The target is serine acetyltransferase from Candidatus Fimimorpha faecalis.

Target sequence: MQHSVTIGKLDTHDAPVIEENVFIGARAVILGNITIGKNSKIGAGAVVLTDVPPNCTAVGVPAKIIKRED

Starting nanobody, numbered sequentially like the target: QVQLVESGGGLVQAGGSLRLSCAASGSLSSNNIMGWYRQAPGKQRELVAAISRSGGTYYADSVKGRFTLSRDNAKNTVYLQMNSLKPEDTAVYYCNVYDGTDYWGQGTQVTVSS

Modelled complex:
């Protein structure tokens, strides 16, 4: 379940793409022309600046991939 | 393998400015983050600012409005413009590149005197 989430972009065609079944933790920030892969989990408070592959968990500031969830 | 070359540190009076540079050599993927961390004596290393290849940027609250991070993708170089410096900004500043793993520079001392 998504709570407070900030999605920023560099311009209108550079908005983040969030694929299906992504969980985004409270107060996460997702910025830039990036894709958050399907079934991925973004940790609470994470600041995501890069693509997140499908089935991955990203946490931290800046967010890093900590586990591939298969 | 990535090597980082930092420059631009030094001594400056409060209210002054410094510009740090960090050039990354070696192979980087298109999905990397460059930025700066700092560590004052007796404190943990903290993130100052980070920027992705696409230009998405993040700043710690303590530096927002005073520091500006930019990057030149052709040169794999990141620049930290530090304005309105305060004694609290005194620290060793470390360049960082994250590209699946973390690469760190040697650190450059920034000292802000009152």
């Amino acid at each position: 379940m998504q709570h407070s989430v900030t999605i920023g972009k560099l311009d209108t065609h550079d908005a983040p793409v969030i694929e299906e079944n992504v969980f985004i933790g409270a107060r996460a920030v997702i910025l830039g022309n990036i894709t958050i892969g399907k079934n991925s989990k973004i940790g609470a408070g994470a600041v995501v600046l890069t693509d997140v592959p499908p089935n991955c968990t990203a946490v931290g500031v800046p967010a890093k991939i900590i586990k591939r969830e298969d | 393998q990535v090597q980082l070359v930092e420059s631009g540190g030094g001594l400056v009076q409060a209210g002054g400015s410094l510009r740090l540079s960090c050039a990354a050599s070696g192979s980087l993927s298109s999905n990397n983050i460059m930025g700066w961390y700092r560590q004052a004596p007796g404190k943990q290393r903290e993130l100052v600012a980070a920027i992705s290849r696409s230009g998405g940027t993040y700043y710690a609250d303590s530096v927002k409005g005073r520091f500006t991070l930019s990057r030149d993708n052709a040169k794999n170089t990141v620049y930290l413009q530090m304005n309105s410096l305060k004694p609290e900004d005194t620290a060793v500043y470390y360049c960082n590149v994250y590209d699946g793993t973390d690469y760190w520079g040697q650190g450059t001392q920034v000292t802000v005197s009152s």

Every structure and binding outcome here is computed rather than measured.

## Variant 1

Against the starting design, Ser54 to Thr with Tyr58 to Phe, both in CDR2, likely ties on binding. Phe58 keeps the old ring's contacts with the target's Val47 and Val61 and adds Leu49, so the hydroxyl seems dispensable on this nonpolar patch. Thr54, like serine, only grazes the target.

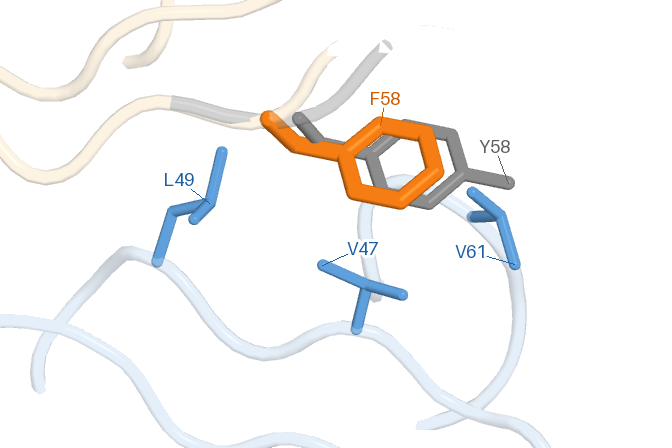
Tyr58 to Phe beside target Val47, Leu49 and Val61, with the old side chain gray, the new one orange and the target blue. Dashes in these pictures mark polar contacts in a single prediction; the text follows the consensus of the predictions, so the two can differ.

## Variant 2

With Ser52 to Trp, Ser54 to Arg and Tyr58 to Val, the complex is predicted to bind less tightly than the starting design. No reliable structure emerges. Ser52 lies against the target's Leu49, where tryptophan may not fit, but the three effects cannot be separated.

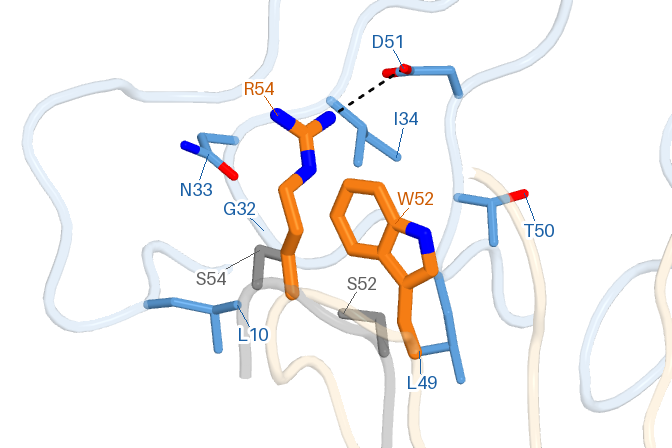
Ser52 to Trp and Ser54 to Arg near target Asn33, Leu49 and Asp51.

## Variant 3

When Asn31 to Ser and Ser54 to Ala enter the binder, predicted affinity holds. In CDR1, Asn31 rests on the target's Thr50 and hydrogen-bonds to the backbone of its Asp51. The shorter serine loses that bond, and Ala54 makes no lasting contact. Neither original side chain appears essential.

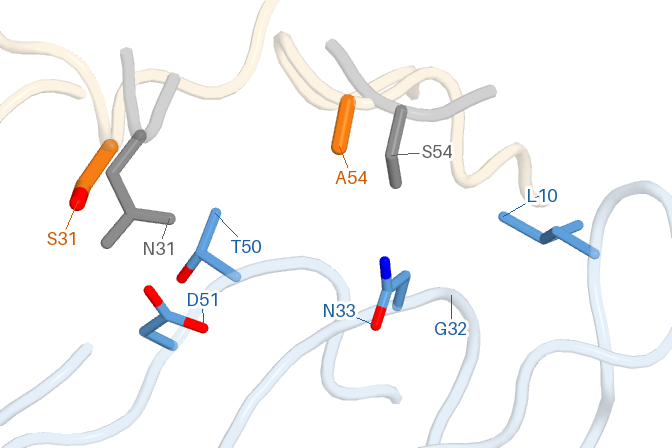
Asn31 to Ser and Ser54 to Ala near target Asn33, Thr50 and Asp51.

## Variant 4

Ser54 to Leu with Gly55 to Val likely makes the nanobody a looser binder. The original residues only brush the target's Leu10, with Ser54 also near its Asn33. Two hydrophobic side chains might disturb this CDR2 turn, but the variant's placement is too uncertain to tell.

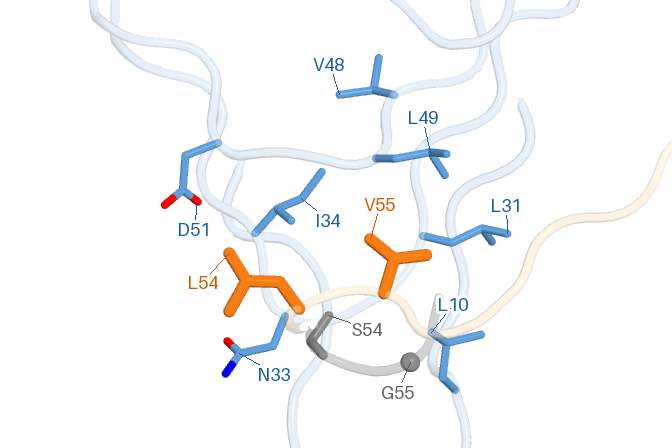
Ser54 to Leu and Gly55 to Val near target Leu10, Asn33 and Asp51.

## Variant 5

Carrying Gly55 to Ile and Tyr58 to Trp, the binder is predicted to perform like the starting design. Trp58 covers the same target residues as tyrosine, Val47 and Val61, so the larger ring finds no new partner. Ile55 makes no persistent contact. Its tolerance suggests that branching at 55 does not alone explain variant 4.

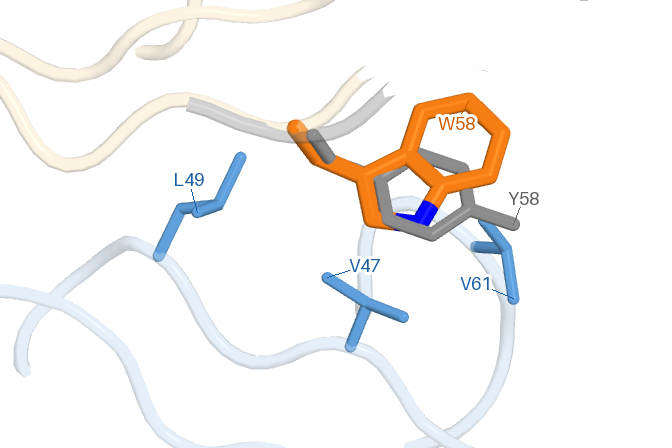
Tyr58 to Trp beside target Val47, Leu49 and Val61.

## Variant 6

The variant with Ala50 to Lys and Tyr98 to Phe probably binds far less strongly. It has no dependable modelled arrangement. Ala50, in CDR2, sits close to the target's Leu49 and Pro62, a nonpolar setting where a long, charged side chain would be costly to bury. In CDR3, Tyr98 lies along the target's Lys64, and losing its hydroxyl may also contribute.

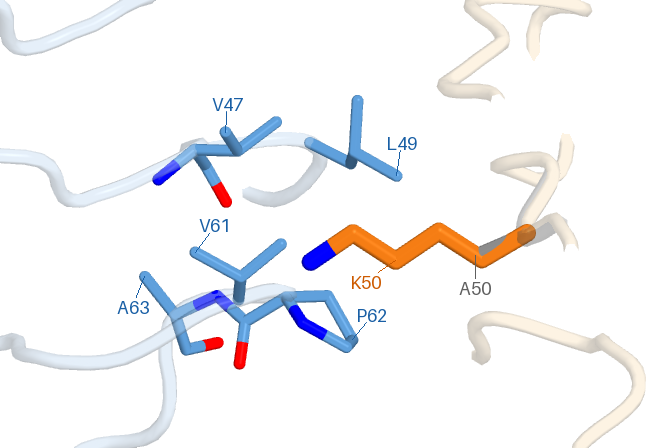
Ala50 to Lys, overlaid on the earlier pose, near target Leu49, Val61 and Pro62.

## Variant 7

Against the starting design, Asn32 to Ser with Ser52 to Leu likely loses heavily on binding. Asn32 in CDR1 only skims the target's Thr50, whereas Ser52 directly meets its Leu49. Leucine would suit that neighbor chemically, so lack of room is a plausible cause, though no trustworthy structure confirms it.

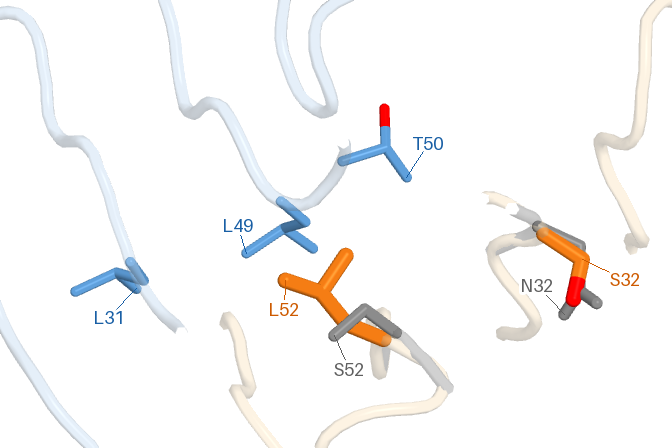
Asn32 to Ser and Ser52 to Leu, overlaid on the earlier pose, near target Leu31, Leu49 and Thr50.

## Variant 8

With Ser54 to Lys and Gly56 to Ser, the complex is predicted to bind more tightly than the starting design. Where serine made only a glancing contact, Lys54 hydrogen-bonds to the backbone of the target's Asn33. Ser56 lightly meets the target's Leu31, Gly32 and Leu49. Elsewhere, binder Ala50 settles onto target Pro62, while binder Ile33 leaves target Leu49.

Lysine's reach may explain the gain, although its effect is not isolated. Both mutations are carried forward in the best design so far.

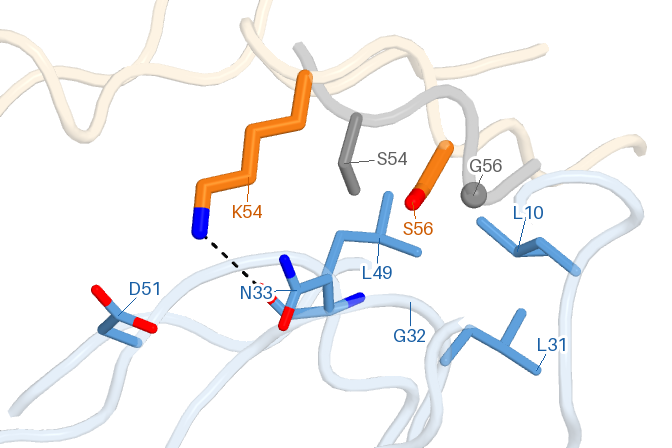
Ser54 to Lys and Gly56 to Ser near target Leu31, Gly32, Asn33 and Leu49.

## Variant 9

When Ser52 to Asp and Ser56 to Gln are added, predicted affinity falls. The binder docks differently: residue 52 trades the target's Leu49 for Gly32, and Gln56 hydrogen-bonds to the backbone of its Lys9. A carboxylate may be unwelcome beside Leu49, and the new bond evidently does not compensate.

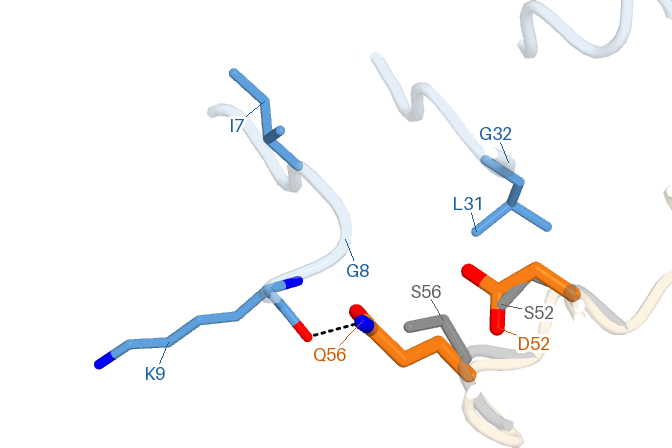
Ser52 to Asp and Ser56 to Gln near target Lys9, Leu31 and Gly32, with the old binder overlaid on the new pose.

## Variant 10

Ile51 to Leu, Thr57 to Ile and Tyr58 to Val, all in CDR2, likely make a tighter binder than the best design so far. Leu51 gains a light contact with the target's Leu49, and Ile57, like threonine, just brushes its Leu31. Val58 gives up Leu49 but keeps Val47 and Val61.

Farther away, binder Ile33 regains target Leu49, and both framework Tyr37 and CDR3 Asn96 form hydrogen bonds to the target's Lys64. The smaller residue at 58 may let the binder seat differently, but credit belongs to the set, especially as Val58 also appeared in variant 2. All three are kept.

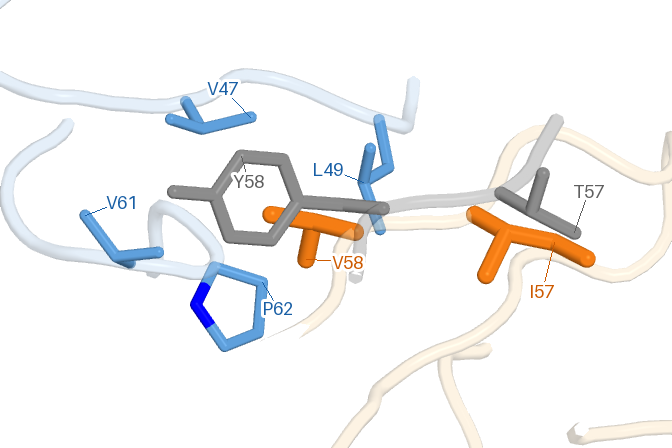
Thr57 to Ile and Tyr58 to Val near target Val47, Leu49, Val61 and Pro62.

## Variant 11

Carrying Ile33 to Val, Val58 to Thr and Asp102 to Tyr, the binder is predicted to fall far below the best design so far. Its orientation changes. Val33 retains the target's Leu49 but loses Thr50 and Pro62, while Thr58 leaves the two target valines for Leu31. In CDR3, Tyr102 meets the target's Pro62 and Ala63 and hydrogen-bonds to the Ala63 backbone, but the salt bridge to Lys64 is gone. Weakening two nonpolar contacts and removing a charge pair together probably accounts for the loss.

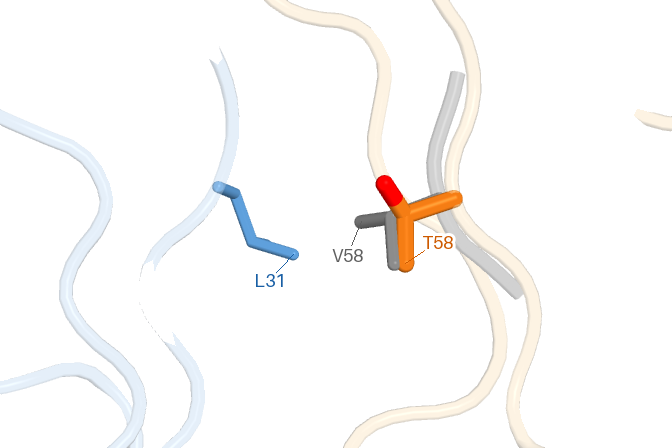
Val58 to Thr beside target Leu31, with the old binder overlaid on the new pose.

## Variant 12

The variant with Ile33 to Met and Asn96 to His probably binds much less strongly. Again the binder shifts. Of isoleucine's three target partners, Met33 keeps only Leu49. His96 loses the hydrogen bond to the target's Lys64 and merely grazes Leu49 and Pro62. A bulkier ring may be unable to reproduce the geometry with which asparagine's amide accepts that bond.

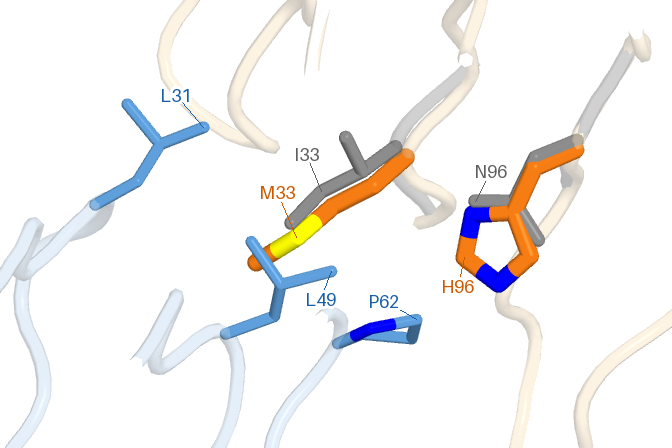
Ile33 to Met and Asn96 to His near target Leu31, Leu49 and Pro62, with the old binder overlaid on the new pose.

## Variant 13

Against the best design so far, Ile33 to Phe with Ser56 to Pro likely loses on binding. Phe33 keeps the target's Leu49 and Pro62 but exchanges Thr50 for Lys64, and Pro56 presses against its Leu10 and Leu31. Hydrogen bonds appear from binder Ser52 to the target's Leu49 backbone and from the binder's Gly100 backbone to target Arg68. However, binder Tyr37 loses its bond to Lys64. The new ring may crowd that lysine, or proline may strain CDR2.

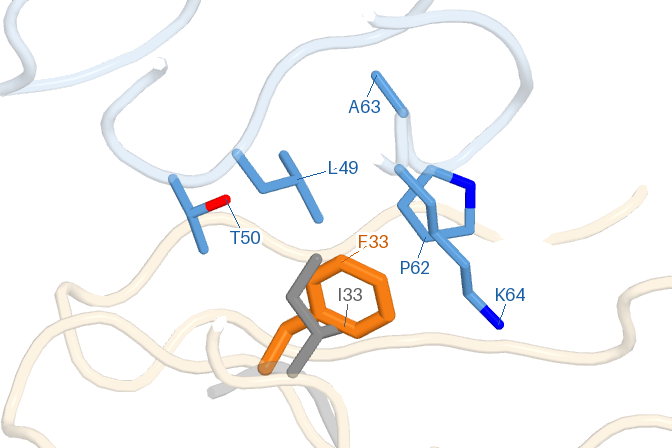
Ile33 to Phe near target Leu49, Thr50, Pro62 and Lys64.

## Variant 14

With Ile33 to Met and Ser56 to Thr, the complex is predicted to bind about as tightly as the best design so far. Met33 now keeps the target's Leu49, Thr50 and Pro62 and adds Lys64, while Thr56 sits more firmly against its Leu31 and Leu49. The binder's Gly100 backbone bonds to target Arg68, but binder Val58 loses target Val61. Since methionine is tolerated here, His96 becomes the likelier cause of the loss in variant 12.

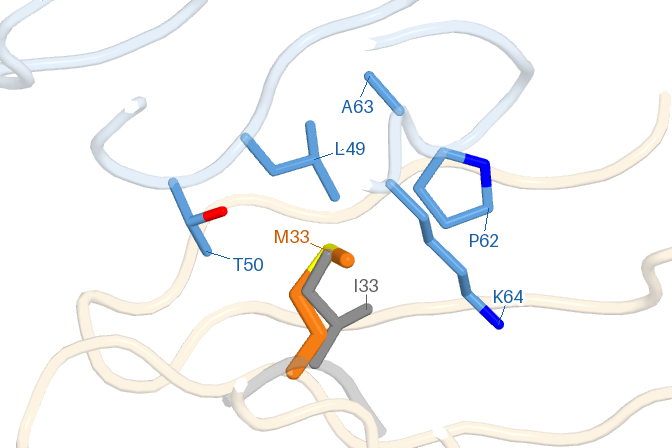
Ile33 to Met near target Leu49, Thr50, Pro62 and Lys64.

## Variant 15

When Arg53 to Ser and Ser56 to Asn enter CDR2, predicted affinity rises. Residue 53 has no stable target contact before or after. Asn56 turns serine's light touches into close contacts with the target's Leu31 and Leu49, and hydrogen-bonds to the backbone of both Gly32 and Leu49. Its short amide, able to donate and accept bonds, seems well matched to these exposed backbone groups.

Nearby, binder Ser52 also bonds to the Leu49 backbone. Binder Lys54 gives up its bond to target Asn33, lies against Ile34 and forms a salt bridge with Asp51, while binder Ile33 loses Leu49. The contacts point to Asn56, though removing the arginine could help indirectly. Both mutations are kept.

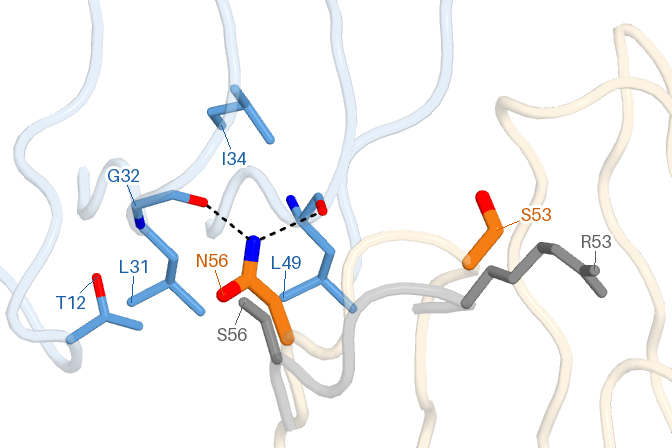
Arg53 to Ser and Ser56 to Asn near target Leu31, Gly32, Ile34 and Leu49.

## Variant 16

Ser52 to Arg with Ile57 to Trp likely makes a far looser binder than the best design so far. The complex cannot be modelled with confidence. Ile57 only skirts the target's Leu31 and Leu49, but Ser52 both touches Leu49 and bonds to its backbone. Arginine probably cannot fit that niche, in keeping with the other larger residues tried there.

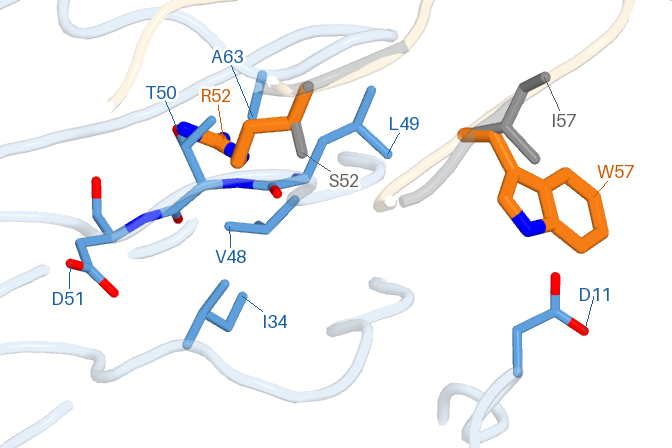
Ser52 to Arg and Ile57 to Trp, overlaid on the earlier pose, near target Leu49, Thr50 and Asp51.

## Variant 17

Carrying Lys54 to Thr, Asn96 to Leu and Tyr98 to Thr, the binder is predicted to underperform the best design so far by a wide margin. No convincing structure is found. Thr54 cannot form the salt bridge to the target's Asp51, and Leu96's side chain cannot hydrogen-bond to its Lys64. Thr98 removes a residue that lay along Lys64 and bonded to the target's Ile65 backbone. Thr54 was tolerated in variant 1, but there it had no salt bridge to lose.

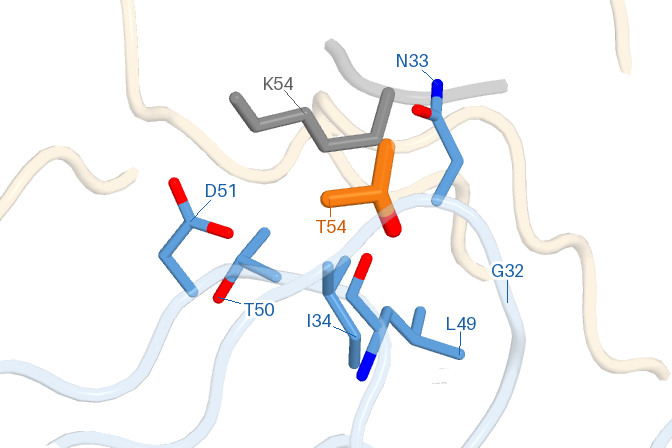
Lys54 to Thr, overlaid on the earlier pose, near target Asn33, Ile34 and Asp51.

## The final design

The best overall is variant 15, which carries Leu51, Ser53, Lys54, Asn56, Ile57 and Val58. It is predicted to bind far better than the starting nanobody, with moderate confidence in the modelled interface.

Final sequence: QVQLVESGGGLVQAGGSLRLSCAASGSLSSNNIMGWYRQAPGKQRELVAALSSKGNIVYADSVKGRFTLSRDNAKNTVYLQMNSLKPEDTAVYYCNVYDGTDYWGQGTQVTVSS

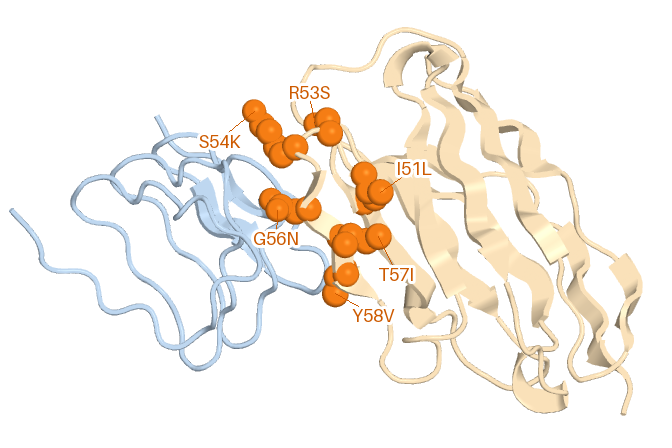
The final complex, with the target pale blue, the binder pale orange and side chains that differ from the start as orange spheres.

## What the target favors

The predictions favor a nonpolar center flanked by polar contacts, although no mutation was tested alone. The target's Val47, Leu49, Thr50, Val61 and Pro62 are covered by the binder's Ile33, Leu47, Ala50 and Val58. Isoleucine or methionine suits 33, and alanine suits 50. Position 58 accepts aromatic rings, but the best design uses valine.

On one flank, the predictions favor a small Ser52 and the amide of Asn56 for bonding to the target's backbone, with Lys54 reaching the target's Asp51. Binder Asn31 also bonds to the Asp51 backbone but appears replaceable. On the other flank, the target's Lys64 is best served by hydrogen bonds from Tyr37 and Asn96, the ring of Tyr98 and the negative charge of Asp102.

The predictions argue against bulk or charge at 52, lysine at 50, and replacing the partners of Lys64. New contacts offer little when they come with a shifted binder or cost these interactions.